# Nanobody edits against a bacterial DUF1499 domain-containing protein

The surface that the nanobody (VHH) covered on this bacterial DUF1499 domain-containing protein comprised a proline-containing loop, a turn leading into a strand, and part of the C-terminal helix. All structures and binding effects described here came from computation, and none was measured.

Target sequence: MYIGNSKVPDHLGVVDGRLAPLPDSPNAVSSQTDNPEKRVEPLPILGDKVNSMEKIKQAILAYGGSTIVNEREEYIHVVFSTPRMKYKDDVEFYIDEANQVIHIRSASRVGHSDLGLNRKRYEELKGLYMQ

Starting nanobody: EVQLVESGGGLVQAGGSLRLSCAASGRTSSIIFMGWFRQAPGKERTFVARIEWSDGSTYYADSVKGRFTISRDNAKNTVYLQMNSLKPEDTAIYYCAAFTLSSSGRLTRYWGQGTQVTVSS

Computed backbone of the complex, before any changes:
């Protein structure tokens, strides 16, 4: 139920401009994966880095159901929990100033099917971010 | 698609100035910003400057702030990069970029072929 689900993965974050590789989970998504089935489009930077981070946080708040785990000037890690199953999904945003995009990684901590939730949530967060 | 054509590169002495131009053509209605990136020999391409299409706000890499100015021609899909107080470190291929956002939310990045800027000491 919560055992593997409650442990924060220790490989998350940004190394050399890249978010972590995706797990084997069929429902994880990333803007930096070479797997086209899991690929999503990055966000454009809007304004400067501070403004983009503010808009990311506003989108996260508007979507609801999350806790911020780690935040830096160019990186944020949030955890979303599903109410019914209590599964935790780690969502990370990385502001890549050199390339003027914001990269995203969204993955469940355990390898269960999430009925496409990682992708659906990102699409909604993207819409909220672009408002 | 969007096609981008850069011009204005060349050889200039340190301390001098150059003005780059980039004309966009094709399906330009969904552009959200245009800008300039550069690639020095042996380095990765990195951001220089951009201008937001909706409100004209400008943003610059720290290394060029105060020396470079990006602007656009309202009547044409053209952006300019005025480069003043040039340094040998500014030597690079300069690429124009246009970022478009479709009605479905797809971000697409278009690049020109680049124009060489060489700053001699």
């Amino acid at each position: 139920m919560y055992i593997g689900n409650s442990k924060v993965p220790d490989h998350l974050g940004v190394v050399d401009g890249r978010l972590a590789p995706l797990p084997d989970s069929p429902n994880a998504v990333s803007s930096q994966t070479d797997n086209p089935e899991k690929r999503v489009e990055p966000l454009p930077i809007l304004g400067d880095k501070v403004n983009s981070m503010e808009k990311i946080k506003q989108a996260i708040l508007a979507y609801g159901g999350s806790t911020i785990v780690n935040e830096r000037e160019e990186y944020i890690h949030v955890v979303f929990s599903t109410p019914r199953m209590k599964y935790k999904d780690d969502v990370e945003f990385y502001i890549d100033e050199a390339n003027q995009v914001i990269h995203i990684r969204s993955a469940s901590r355990v390898g269960h099917s999430d009925l496409g939730l990682n992708r659906k949530r990102y699409e909604e967060l993207k819409g909220l971010y672009m408002q | 698609e969007v096609q981008l054509v850069e011009s204005g590169g060349g050889l200039v002495q340190a301390g001098g100035s150059l003005r780059l131009s980039c004309a966009a053509s094709g399906r330009t209605s969904s552009i959200i910003f245009m800008g300039w990136f550069r690639q020095a020999p042996g380095k990765e391409r990195t951001f220089v400057a951009r201008i937001e299409w909706s409100d004209g706000s400008t943003y610059y890499a720290d290394s060029v702030k105060g020396r470079f100015t990006i602007s656009r021609d309202n009547a044409k899909n053209t952006v300019y990069l005025q480069m003043n107080s040039l340094k040998p470190e500014d030597t690079a291929i300069y690429y124009c970029a246009a970022f478009t956002l479709s009605s479905s939310g797809r971000l697409t990045r278009y690049w020109g072929q680049g124009t060489q800027v060489t700053v001699s000491s």

Numbering runs sequentially along each chain and follows no antibody scheme. The target's loop spanned E41 to D48, the turn and strand E97 to V101, and the helical patch included K126, G127 and M130. Each design made one edit to the template, meaning the best binder up to that point.

## CDR3 and CDR1 at the helix and proline loop

The first design made the edit L101->R in CDR3, where the leucine had rested against the target's M130. The resulting complex was predicted to be tighter than the starting one, and it became the template. Arginine still touched M130, probably through its aliphatic stem. Elsewhere, binder I32 reached M130 and binder F99 met the target's L43 and P44, while binder L107 left P42. The gain may have come from this resettling of neighbours.

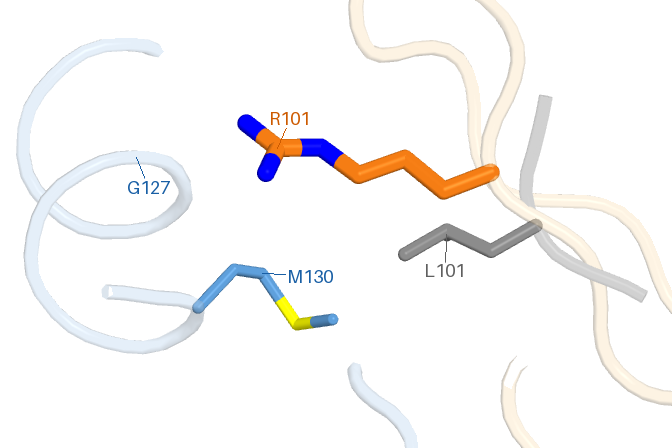
L101->R beside target G127 and M130, with the old side chain gray, the new one orange and target residues blue. In every panel, a dashed line is a polar contact in that particular model; only those that persist from model to model count as bonds in the text.

In CDR1, F33->Y added a hydroxyl to a ring that had lain against the target's P44. In the predictions this design roughly matched the template, and the edit was not kept. Tyrosine formed a hydrogen bond to the backbone of target Q100 in place of the proline contact, apparently an even trade.

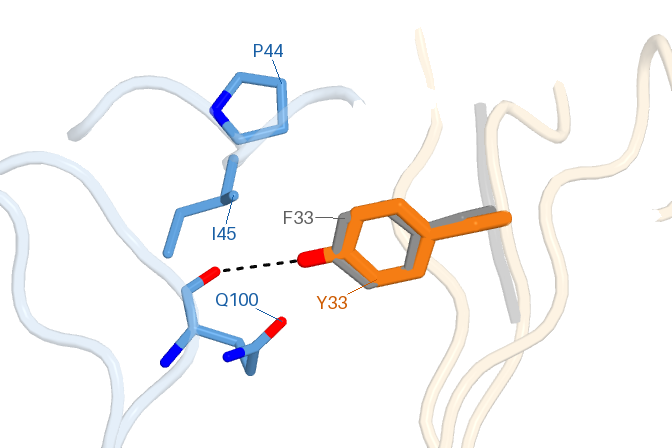
F33->Y with target P44, I45 and Q100.

F99->L replaced the CDR3 ring that contacted target L43 and P44. With this edit, the binder was expected to bind far worse. No reliable binding pose emerged. Leucine is hydrophobic too, but it may have lacked the reach and flat face needed to cover that part of the loop.

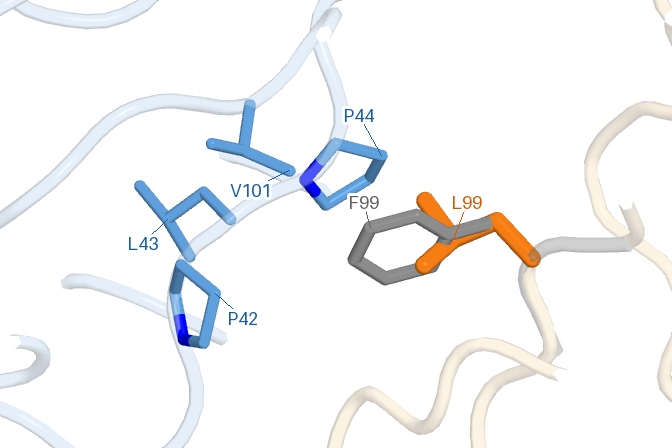
F99->L laid onto the template's pose, with target P42, L43, P44 and V101.

F99->Y added a hydroxyl to the same ring over L43 and P44. The modelled interaction was much weaker than the template's. Tyrosine kept P44 and hydrogen-bonded to the backbone of target P42, but no longer touched L43. Together with the leucine result, this suggested a close fit to phenylalanine that an extra hydrogen bond could not make up for.

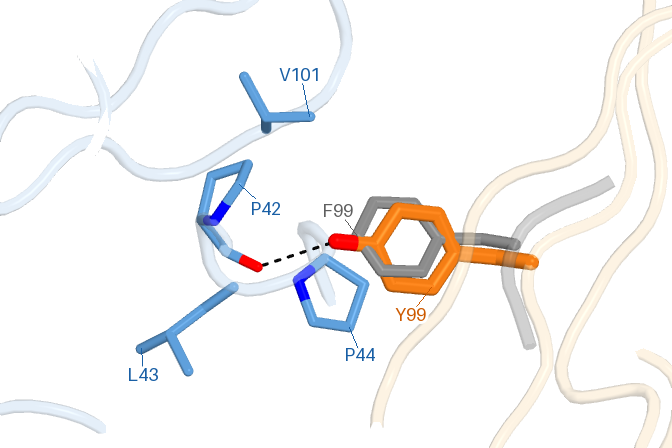
F99->Y with target P42, L43, P44 and V101.

## CDR2 and CDR1 along the loop

Y59->H changed a CDR2 tyrosine that had covered the target's G47 and D48. The variant lost a great deal of predicted affinity. Histidine touched G47 alone. Glycine leaves the backbone open to a broad aromatic face, and the smaller ring probably covered too little of it.

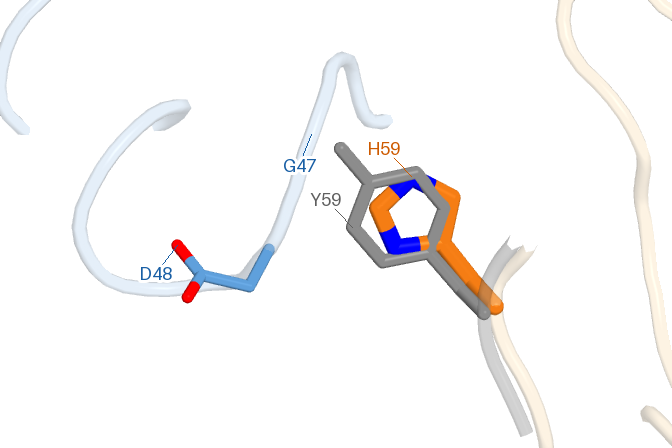
Y59->H with target G47 and D48.

I32->H put a polar ring in CDR1, where isoleucine had touched target M130. The computation showed a large loss in affinity relative to the template. The binder could not be placed with confidence, perhaps because histidine suited the nonpolar surroundings poorly in both shape and polarity.

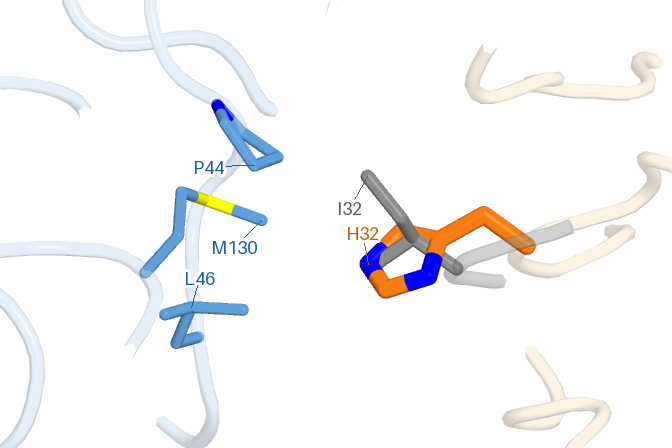
I32->H with target P44, L46 and M130.

I32->L swapped that same isoleucine, next to M130, for its isomer. This complex was predicted to be looser than the template's, though the drop was smaller than with histidine. Leucine only grazed target P44 and M130. Hydrophobicity seemed to count for something here, and so did isoleucine's branching close to the backbone.

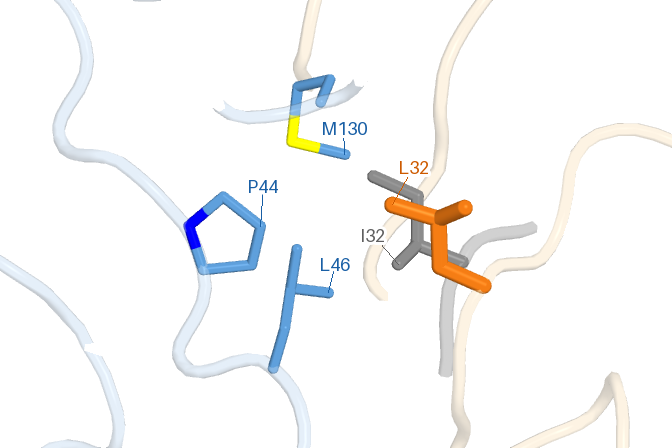
I32->L with target P44, L46 and M130.

E52->I removed a CDR2 glutamate that had hydrogen-bonded to the backbone of target G47. The design fell far short of the template in predicted binding and yielded no dependable pose. Isoleucine's side chain cannot hydrogen-bond, so the edit may have left a backbone group of the target without a partner.

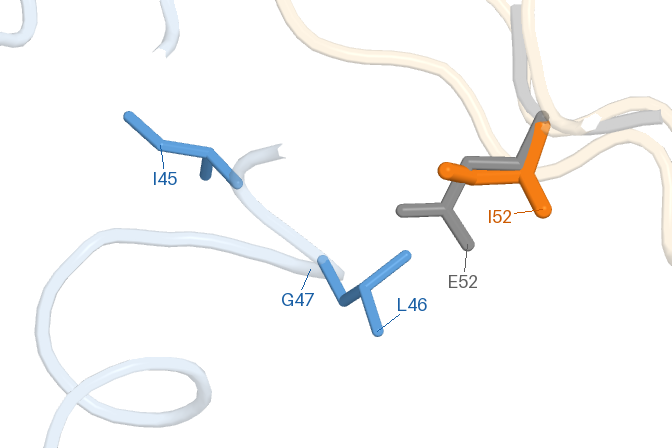
E52->I laid onto the template's pose, with target I45, L46 and G47.

E52->L offered a differently branched side chain in place of the same glutamate and its bond to G47. The binder was expected to bind much worse, and its placement was again uncertain. Two nonpolar shapes faring alike pointed to the lost polar contact as the likely cause, even with the target's hydrophobic I45 and L46 nearby.

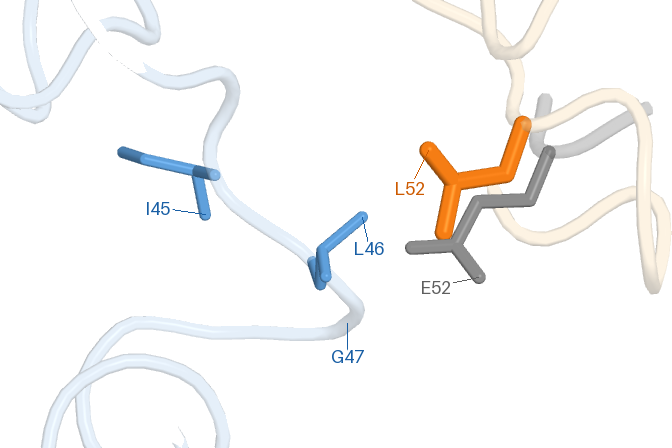
E52->L with target I45, L46 and G47.

Y59->D put a short acidic side chain where tyrosine had lain across target G47 and D48. The computed interaction was far weaker than the template's, with no convincing pose. Losing the ring was probably the main cost, and a negative charge near D48 may have added repulsion.

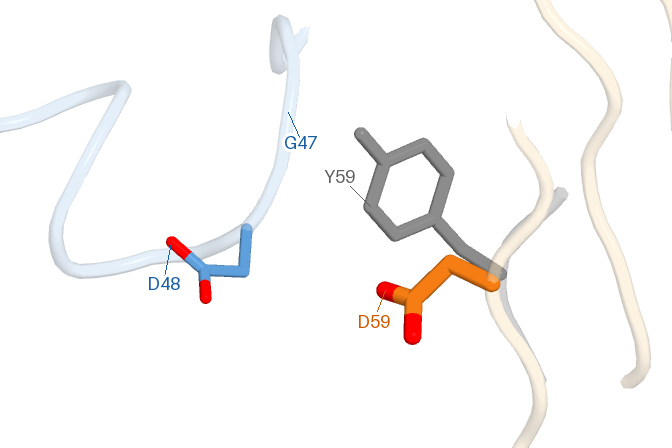
Y59->D laid onto the template's pose, with target G47 and D48.

Y59->S reduced that tyrosine over G47 and D48 to a small, uncharged side chain bearing a hydroxyl. The variant's predicted affinity dropped sharply, and no trustworthy pose was found. Since serine is neutral, repulsion could not explain all the losses at this position. What histidine, aspartate and serine had in common was being smaller than tyrosine.

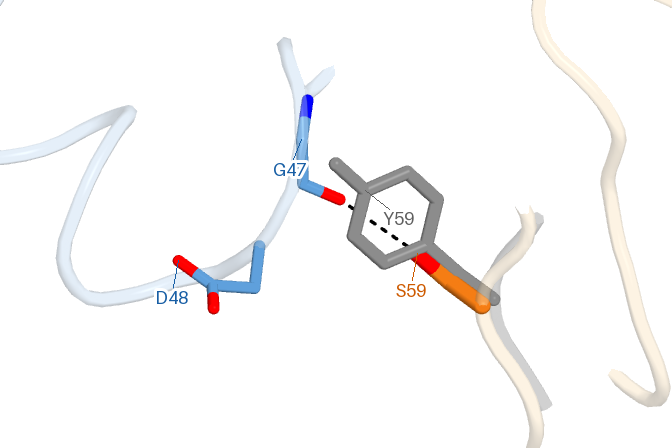
Y59->S with target G47 and D48.

## CDR3 and CDR1 among the loop, helix and strand

L107->I moved the branch point of a CDR3 leucine that touched both the target's loop (E41, L43, P44) and its helix (K126, M130). The modelling showed a steep loss in affinity against the template and left the binding pose unresolved. Size and hydrophobicity had hardly changed, so the space between loop and helix probably selected for shape.

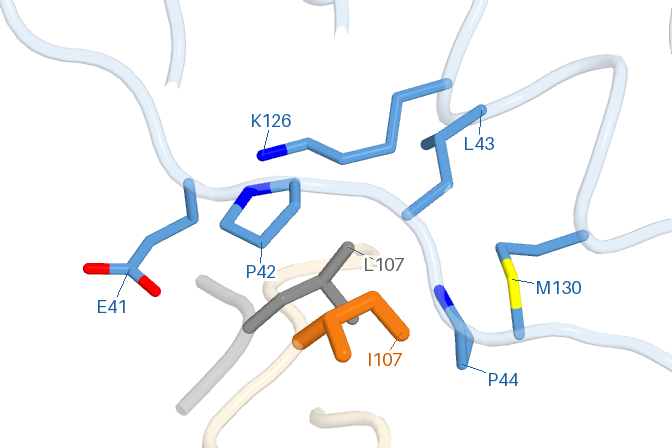
L107->I with target E41, P42, L43, P44, K126 and M130.

F33->L exchanged the CDR1 ring on target P44 for a smaller aliphatic side chain. The complex was predicted to be tighter than the template's, and this design, which also carried R101, became the new template. Leucine itself only brushed target P44, I45 and L46. However, binder R50 gained a hydrogen bond to the I45 backbone and binder E52 came against L46, while the contacts of I32 with M130 and F99 with L43 disappeared. Removing bulk, which tyrosine had not done, may have let CDR2 settle closer to the loop.

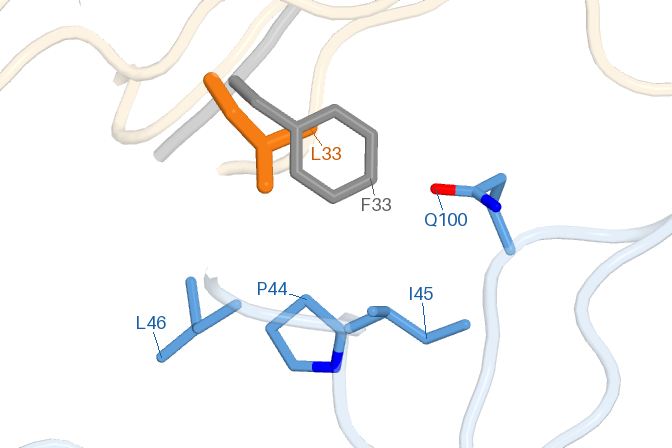
F33->L with target P44, I45, L46 and Q100.

L107->K put a charge where leucine, in the new template, contacted target L43, P44, K126 and M130. The binder was expected to bind far worse, and no pose could be assigned with confidence. Like isoleucine, lysine presumably failed to fill the space as leucine had. It would also have brought a positive charge into a largely nonpolar site near K126.

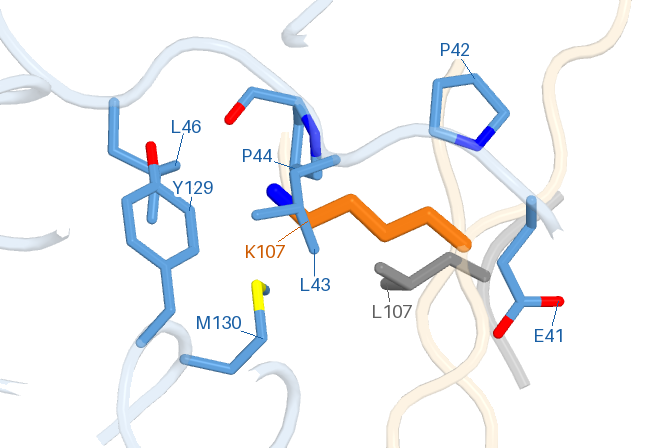
L107->K laid onto the template's pose, with target E41, P42, L43, P44, L46, Y129 and M130.

R109->L replaced a CDR3 arginine that had hydrogen-bonded to the backbone of target N99. The predicted interaction was much weaker than the template's. Leucine made only a glancing contact with target V101. Packing was also lost between binder F47 and target A98, binder E52 and target L46, and binder L107 and target P44. The arginine's bond may therefore have helped position the whole binder.

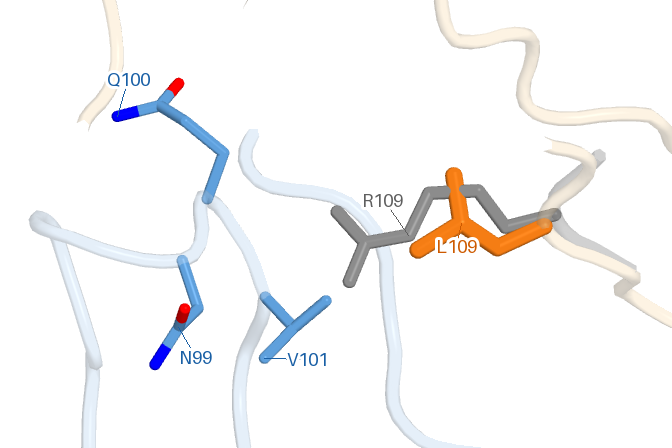
R109->L with target N99, Q100 and V101.

## The whole interface

The best design carried L101->R and F33->L. It was predicted to bind better than the starting nanobody, and its interface was modelled with confidence.

Final nanobody: EVQLVESGGGLVQAGGSLRLSCAASGRTSSIILMGWFRQAPGKERTFVARIEWSDGSTYYADSVKGRFTISRDNAKNTVYLQMNSLKPEDTAIYYCAAFTRSSSGRLTRYWGQGTQVTVSS

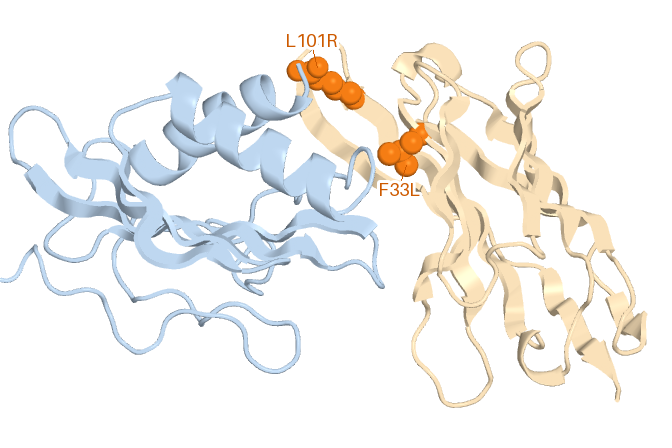
The final complex, with the target pale blue, the binder pale orange and the side chains that differ from the start shown as orange spheres.

Around the target's P44 and helix, the predictions favored closely fitted hydrophobic side chains on the binder: phenylalanine at 99 against P44 and V101, and leucine at 107 bridging loop and helix. Arginine was preferred to leucine at 101 beside M130, and leucine to either aromatic residue tried at 33. Isoleucine remained the best choice at 32, although its final contacts did not explain why.

The target's exposed backbone called for polar partners, namely binder E52 at G47 and R109 at N99, along with the broad ring of Y59 over G47 and D48. Binder R50 bonded to target I45, G47 and Q100, and framework F37 and F47 covered A98 to Q100, but these three binder positions were never varied.

The predictions argued against making positions 52 or 109 nonpolar, shrinking Y59, putting a charge at 107, or assuming that similar side chains were interchangeable at 32, 99 and 107.